Reshaping a nanobody against YycF

An asparagine stands near the start of a helix on the transcriptional regulatory protein YycF from Rhodobacterales, a polar side chain beside a row of greasy ones. That helix and its neighboring loops form the site for our nanobody. Every structure and outcome here comes from computation, and none has been measured at the bench.

The target, possibly a single domain of the protein: MDRSYILLVEDEDNIALALEILLKRAGYEVHRIKTGAQALPNIRARRPALVLLDVTLPEASGYDICQQLHMDEDFSGIPVLLMTARATPVERRKALALGADAVLTKPFEIEDLLAEVTRLAPLHAPQATLQDQEAVRGN

The starting nanobody: DVQLQASGGGSVQAGGSLRLSCVASQNISDFIVMGWYRQVPGSQRERVALIFRDLILYAGSVEGRFTISRDNAKNSIYLQMNNLKPEDSAVYYCRATSRGSYWGQGTQVTVSS

Backbone model:
């Protein structure tokens, strides 16, 4: 549907600015919100192709928001990429059990961020090999 | 706890140069974002330069004149300020972000006409 739209939930302004610039350069449209309380209403208003979600937020845990998205059929199929300062094996398994599709540990490399984002929210529909040649020709 | 020590401020005539330094108490490779901000009395702090891995951003008013850099071995970031203008006079602060944001003590830059 809207393959380019990313909802970014991040309360630190300088991190959010950097992520917005990197993702926009990669071809995505980014909408940033600062609090977890704004997440579900914003997703209902406009369904994103990916939610990029910080675990540590004011007045909310990103784990709780991730779980709410996972448990609600209205949000089925929206990928969630969690960002956390702590990624012990236990914490990573918890994140995946709560419905996260991937976890990035801060500080992460730009290449790792972009690899996960493009994997979870590809800008081009997957196609058979013969049609891949037409996509290359058109860009 | 994280300590950031900013230094290198001073007085210089317009057209001159200064180099600011910010030394961190921990390995700066552990920070997600580092940068320089400035503030004149009565105004909010404004972002001057930001570094996030290979991404470097400058405020439009300083682009081409200021250069941010980092030296992981010295746990330091720098702001090279060239062709200084009276409008650049401010208290300059370094900032680093990991789990939270940390600020250095300010260093005064004064550019006279």
């Amino acid at each position: 549907m809207d393959r380019s739209y990313i909802l970014l939930v991040e309360d630190e302004d300088n991190i959010a600015l950097a992520l917005e610039i990197l993702l926009k350069r990669a071809g995505y449209e980014v909408h940033r919100i600062k609090t977890g309380a704004q997440a579900l209403p914003n997703i209902r208003a406009r369904r994103p192709a990916l939610v990029l979600l910080d675990v540590t937020l004011p007045e909310a845990s990103g784990y709780d928001i991730c779980q709410q998205l996972h448990m609600d059929e209205d949000f089925s199929g929206i990928p969630v990429l969690l960002m956390t300062a702590r990624a012990t094996p236990v914490e990573r398994r918890k994140a995946l059990a709560l419905g996260a599709d991937a976890v990035l540990t801060k500080p992460f490399e730009i290449e790792d961020l972009l690899a996960e984002v493009t994997r979870l929210a590809p800008l081009h529909a997957p196609q058979a090999t013969l049609q891949d040649q037409e996509a290359v020709r058109g860009n | 706890d994280v300590q950031l020590q900013a230094s290198g401020g001073g007085s210089v005539q317009a057209g001159g140069s200064l180099r600011l330094s910010c030394v961190a108490s921990q390995n700066i490779s552990d920070f997600i974002v580092m940068g320089w901000y400035r503030q004149v009395p009565g105004s909010q702090r404004e972002r001057v330069a930001l570094i996030f891995r290979d991404l470097i951003l400058y405020a439009g008013s300083v682009e081409g004149r200021f250069t941010i850099s980092r030296d992981n071995a010295k746990n330091s970031i720098y702001l090279q300020m060239n062709n200084l203008k009276p409008e650049d006079s401010a208290v300059y602060y370094c900032r680093a972000t990991s789990r939270g944001s940390y600020w250095g003590q300010g260093t005064q830059v004064t550019v006279s006409s």

Numbering runs sequentially along each chain, without an antibody scheme. On the target, the asparagine is Asn14, followed by the hydrophobic Ile15, Leu17, Ala18, Ile21 and Leu22. Glu12 lies just before the helix, and a separate stretch runs from Lys106 to Ile110. The nanobody meets this surface with its three binding loops, CDR1 to CDR3, and some framework. Each mutant is compared with the baseline, the best design so far.

The first mutant has lysine in place of Gly100 in CDR3, and predicted affinity is essentially unchanged. Like the glycine, the lysine only grazes the target's Glu12, so the opposite charges form no salt bridge. Glycine stays.

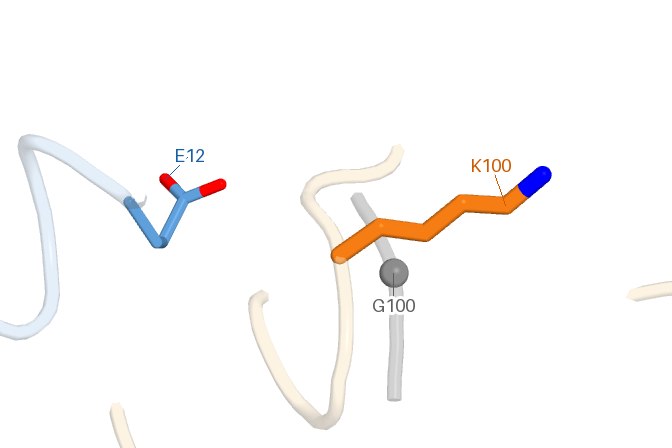
Lysine replacing Gly100 near Glu12, with the old side chain gray, the new one orange and target residues blue. Only one of the repeated predictions is pictured each time, with dashes for its possible hydrogen bonds; a bond that most other predictions lack is treated as absent in the text.

Tyrosine in place of Thr97, also in CDR3, is predicted to destabilize the complex severely. The threonine rests against the target's Glu12 and Ile15 and hydrogen bonds to Asn14, whereas the mutant has no reliable pose. A large ring probably cannot fit there, and threonine is retained.

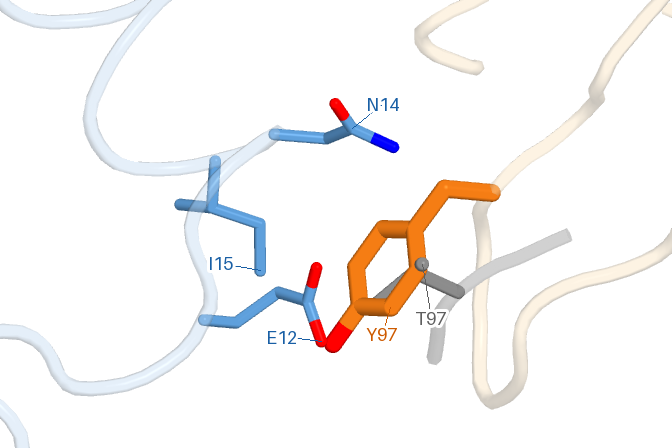
Tyrosine replacing Thr97, with the target's Glu12, Asn14 and Ile15.

With threonine in place of Ser101 in CDR3, the nanobody is predicted to bind more tightly. The serine's hydrogen bond to the target's Glu12 is lost, and Thr97 lets go of Asn14 and Ile15. However, framework residues Tyr37 and Arg47 now hydrogen bond to Asn14, and the nanobody's Ile32 reaches the target's Phe108. The benefit may come from this wider resettling. This mutant becomes the baseline.

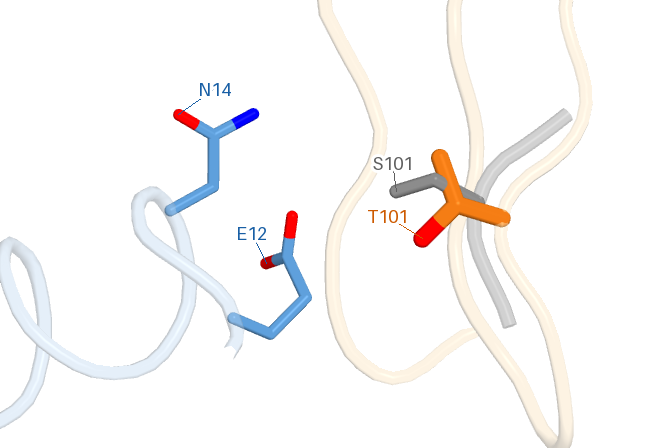
Threonine replacing Ser101, with the target's Glu12 and Asn14.

Isoleucine in place of Phe52 in CDR2 sharply decreases predicted affinity. The phenylalanine nestles among the target's Ile15, Ala18, Leu22, Phe108 and Ile110, and without it no convincing pose emerges. Isoleucine is also hydrophobic, but seems too short and branched to fill the space of a flat ring. The baseline stands.

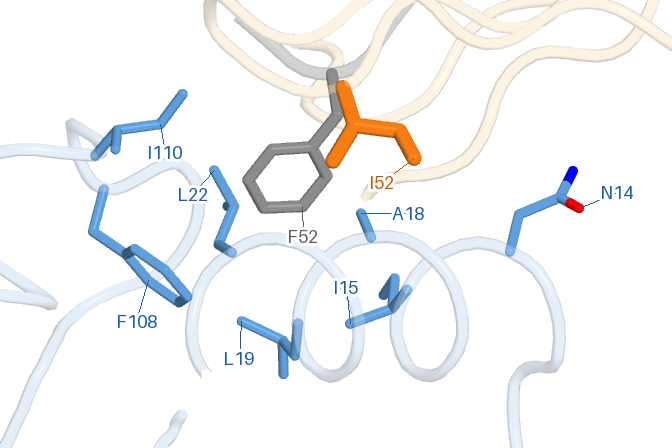
Isoleucine replacing Phe52, laid onto the earlier design's pose, with target residues including Ala18, Leu22, Phe108 and Ile110.

Next door, lysine in place of Arg53 is computed to be highly unfavorable. The arginine forms a salt bridge with the target's Glu109, hydrogen bonds to the backbone of Pro107 and Phe108, and leans on Ile110. The mutant's pose is uncertain. Lysine preserves the charge, so arginine's reach and broad hydrogen-bonding tip probably matter too. Arginine remains.

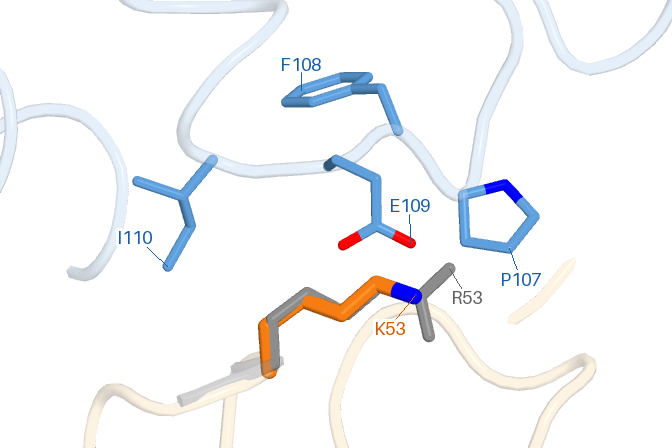
Lysine replacing Arg53, with the target's Pro107, Phe108, Glu109 and Ile110.

A mutant with methionine in place of Phe52 and lysine in place of Arg99 in CDR3 is expected to be a far weaker binder. It gives no trustworthy pose. The arginine had touched the target's Ala85, close to the similarly charged Arg86. Losing the ring at 52 is a plausible cause, given the isoleucine result, but the two replacements cannot be separated. Neither is kept.

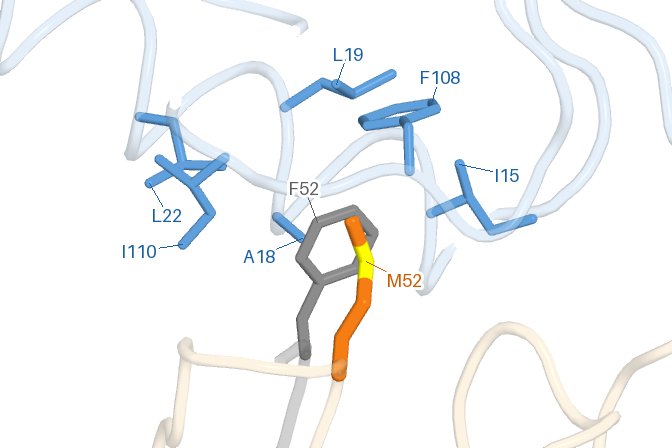
Methionine replacing Phe52, with target residues including Ile15, Ala18, Leu22 and Phe108.

Methionine in place of Ile32 in CDR1 increases predicted affinity. It keeps the isoleucine's contacts with the target's Ile15, Pro107 and Phe108 and adds Lys106. A longer, flexible chain may be better at spanning the helix and the adjacent loop. Met32 joins Thr101 in the baseline.

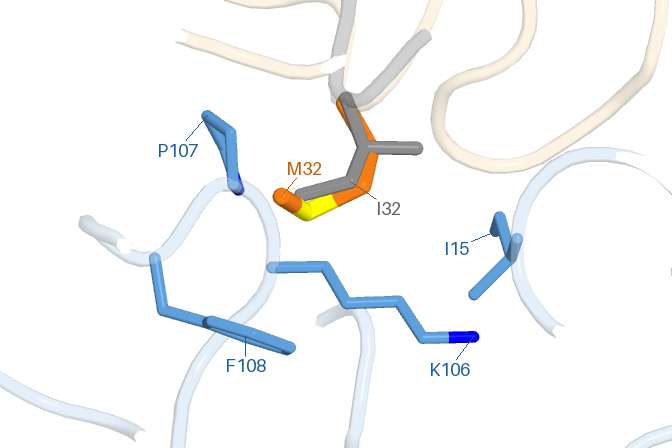
Methionine replacing Ile32, with the target's Ile15, Lys106, Pro107 and Phe108.

Putting methionine in place of Arg53 is predicted to weaken binding greatly. It lies against the target's Phe108, Glu109 and Ile110, but cannot form the salt bridge. The nanobody's Arg47 also loses its hydrogen bond to Asn14, and Phe52 parts from Phe108. Nonpolar contact appears a poor substitute for arginine's interactions, and the mutant is dropped.

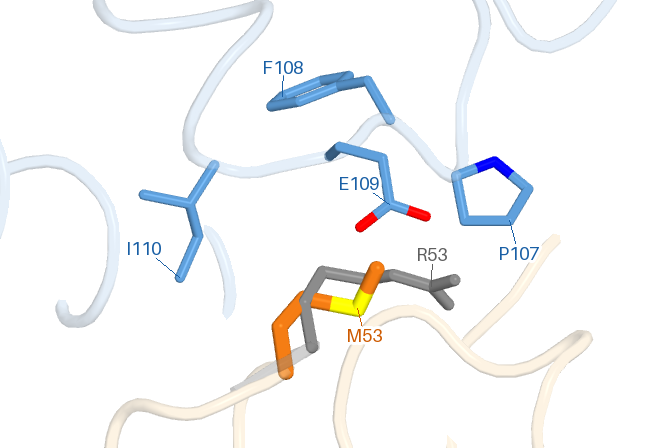
Methionine replacing Arg53, with the target's Pro107 through Ile110.

Phenylalanine in place of Leu50 and leucine in place of Asp54, both in CDR2, together bring a large fall in predicted affinity. The new ring extends the leucine's contact with the target's Asn14 to Leu17 and Ala18, while position 54 only brushes Ile110 either way. These contacts do not explain the loss, though crowding or an exposed leucine might. Both are discarded.

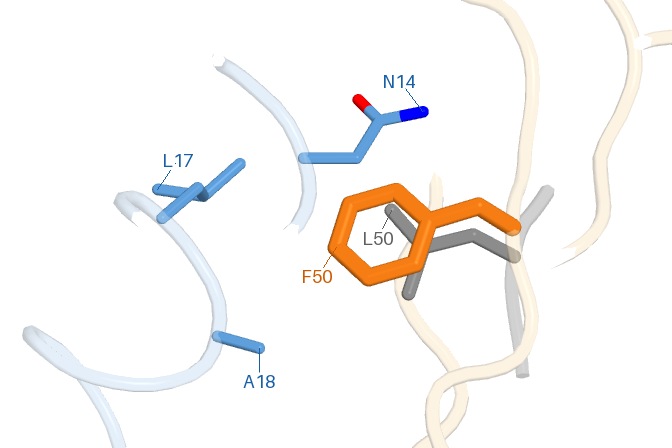
Phenylalanine replacing Leu50, with the target's Asn14, Leu17 and Ala18.

In CDR3, phenylalanine in place of Arg95 with serine in place of Arg99 is predicted to stabilize the complex. Position 95 trades a salt bridge with the target's Glu12 for packing against Asn14, and the serine removes a positive charge from beside the target's Arg86. The nanobody's Thr101 now hydrogen bonds to Glu12, and Thr97 regains Ile15. Better packing, less repulsion or both could be responsible. The pair enters the baseline.

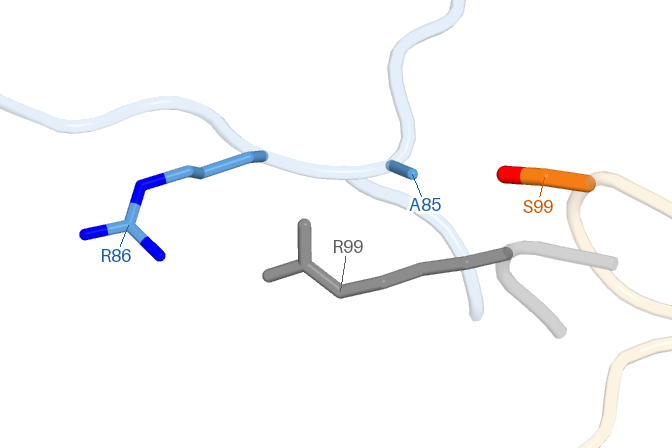
Serine replacing Arg99, with the target's Ala85 and Arg86.

With valine in place of Leu50 and tyrosine in place of Arg53, the nanobody is predicted to bind much more weakly. The shorter valine hardly reaches the target's Asn14. The tyrosine hydrogen bonds to the backbone of Phe108 and touches Ile110, but the salt bridge to Glu109 is gone. That echoes the methionine at 53, although valine may share the blame. Neither carries forward.

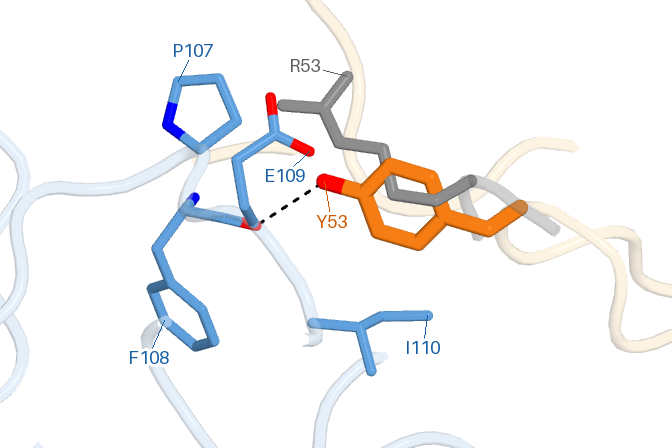
Tyrosine replacing Arg53, with the target's Pro107, Phe108, Glu109 and Ile110.

Leucine in place of Met32 alongside tyrosine in place of Phe52 leaves predicted affinity about level. Leucine touches the same target residues as methionine. Tyrosine keeps Ala18, Leu22 and Ile110, and swaps packing on Phe108 for a hydrogen bond to its backbone. Preserving a ring seems acceptable, though the replacements could be offsetting each other. The baseline is unchanged.

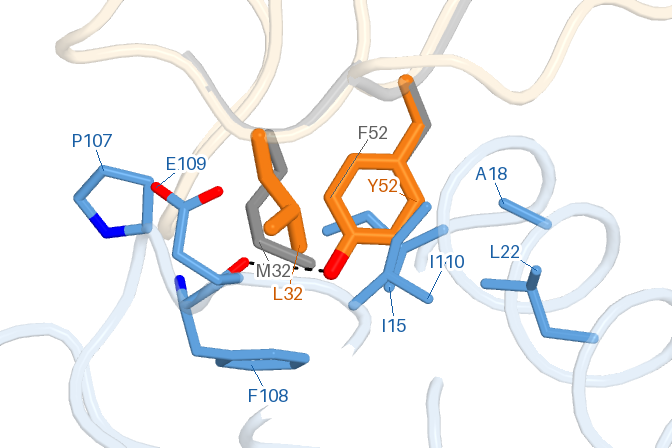
Tyrosine replacing Phe52 and leucine replacing Met32, with target residues including Ile15, Ala18, Leu22 and Phe108.

Valine in place of Leu57 in CDR2 is computed to be roughly neutral. It holds on to the target's Ile21 but loses Leu17, while the nanobody's Arg53 gains a hydrogen bond to the backbone of Phe108. The position apparently tolerates a smaller hydrophobic side chain, but with no clear gain, leucine stays.

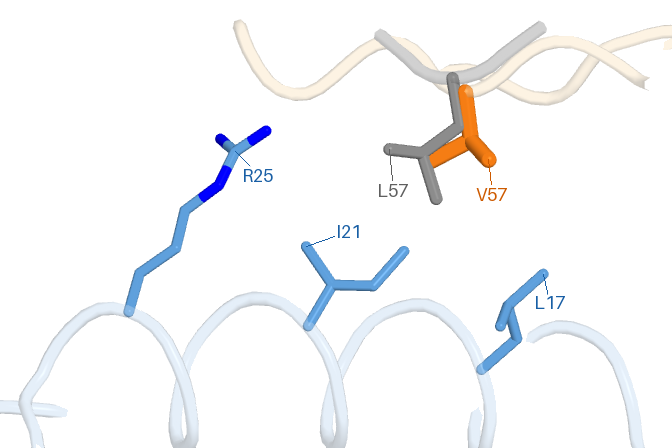
Valine replacing Leu57, with the target's Leu17, Ile21 and Arg25.

Arginine in place of Phe31 in CDR1 is computed to be strongly unfavorable. The phenylalanine only skims the target's Pro107, whereas the arginine hydrogen bonds to that residue's backbone, lies along the loop and forms a salt bridge with Glu109. Meanwhile the nanobody's Met32 loses Ile15, Lys106 and Pro107. The attractive new contacts seem to come at the expense of more valuable packing, and the replacement is set aside.

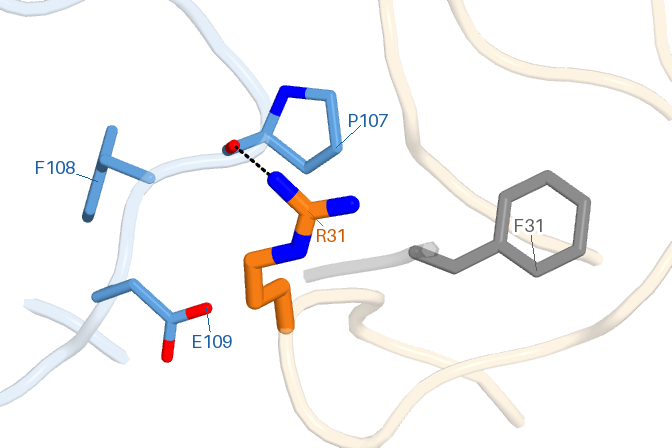
Arginine replacing Phe31, with the old binder laid onto the new pose beside the target's Pro107, Phe108 and Glu109.

Aspartate in place of Ser98 in CDR3 makes little difference to predicted affinity. The serine's backbone hydrogen bond to the target's Lys106 disappears, and the aspartate sits near Ile15 and Lys106 without forming a salt bridge. A new hydrogen bond from the nanobody's Arg53 to the backbone of Phe108 may compensate. Serine is kept.

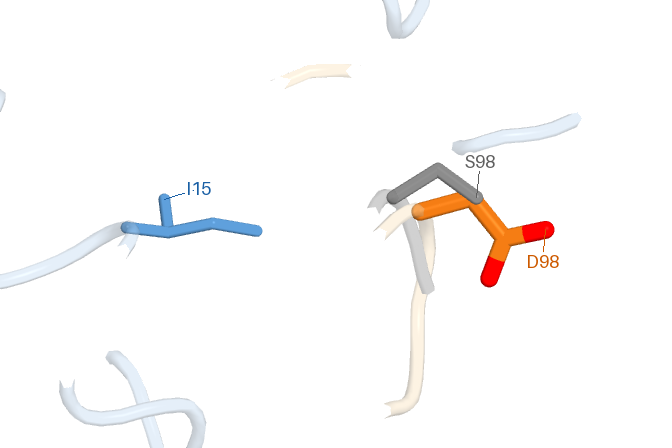
Aspartate replacing Ser98, with the target's Ile15.

Glycine in place of Asp30 and tyrosine in place of Phe31, both in CDR1, give what is expected to be a weaker binder. Both positions make only glancing contact with the target's Pro107 before and after, so the contacts offer no explanation. Glycine might loosen the loop, but it is not tested alone. The baseline holds.

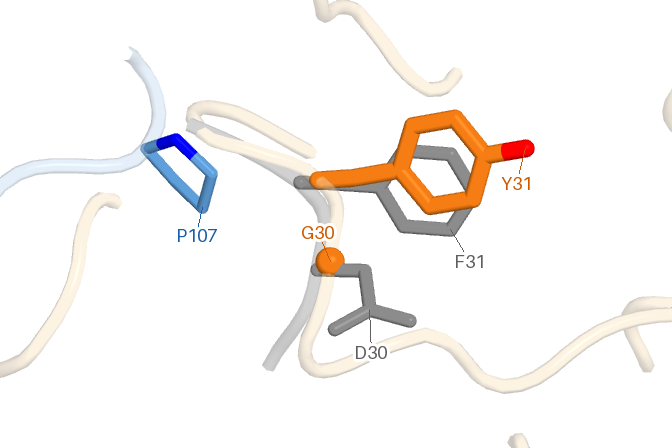
Glycine replacing Asp30 and tyrosine replacing Phe31, near the target's Pro107.

Predicted affinity decreases with methionine in place of Leu55 in CDR2. Both side chains rest on the target's Ala18 and Leu22, so the contacts leave the cause open. Leucine's shape may simply fit this part of the helix better, and it stays.

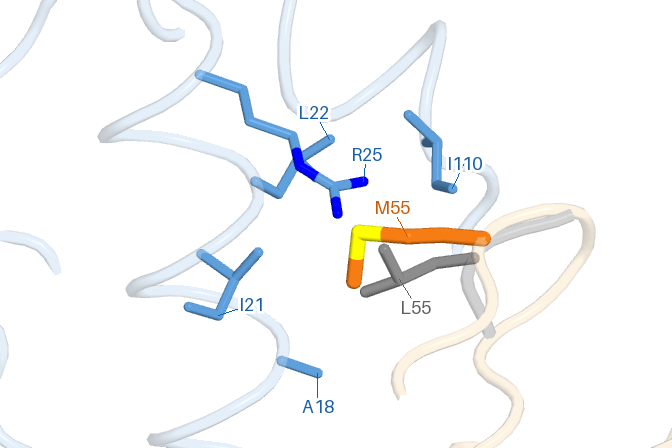
Methionine replacing Leu55, with the target's Ala18, Ile21, Leu22, Arg25 and Ile110.

Methionine in place of Val33 in CDR1, combined with valine in place of Leu55, is predicted to destabilize the complex substantially. The methionine keeps the target's Asn14 but shifts from Ile15 to Leu17 and Ala18. The valine at 55 loses Ala18 and Leu22 and barely reaches Arg25. The nanobody's Met32 also slips off Lys106 and Pro107. Added bulk at one position and lost reach at the other could both contribute, and neither is adopted.

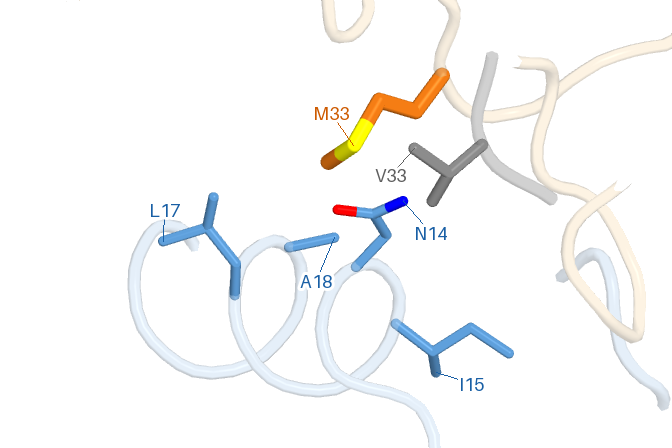
Methionine replacing Val33, with the target's Asn14, Ile15, Leu17 and Ala18.

The best design overall carries Met32, Phe95, Ser99 and Thr101. It has a confidently modelled interface and is predicted to bind far more tightly than the starting nanobody.

Its sequence is: DVQLQASGGGSVQAGGSLRLSCVASQNISDFMVMGWYRQVPGSQRERVALIFRDLILYAGSVEGRFTISRDNAKNSIYLQMNNLKPEDSAVYYCFATSSGTYWGQGTQVTVSS

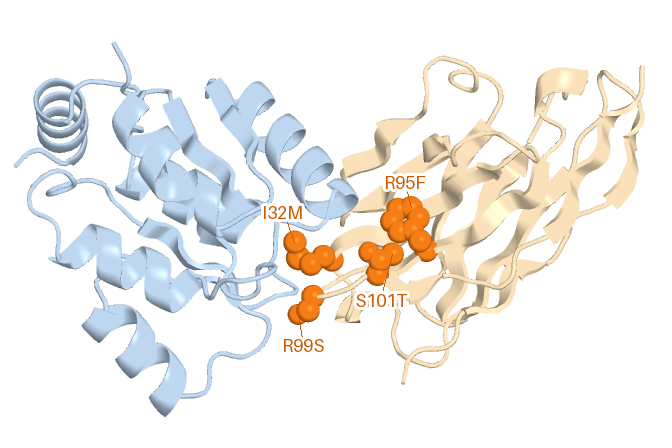
The final complex, with the target pale blue, the nanobody pale orange and side chains that differ from the start as orange spheres.

For this target, the predictions favor a well-fitted hydrophobic surface with a few precise polar contacts. The nanobody needs an aromatic ring at 52 against the target's Ala18, Leu22 and Ile110, leucine at 55 along the helix, and methionine, or perhaps leucine, at 32 between Ile15 and the Lys106 loop. Leucine or valine serves at 57. Arginine at 53, paired with the target's Glu109, is preferred over every alternative tried, even lysine.

Around the target's Asn14, the favored arrangement has hydrogen bonds from the nanobody's Tyr37 and Arg47 and packing from Val33, Leu50 and Phe95, with threonines nearby at 97 and 101. Phe95 and an uncharged Ser99 are supported only as a pair. The predictions argue against a bulky ring at 97, against losing the ring at 52, and against adding a salt bridge, as with arginine at 31, when existing packing is displaced.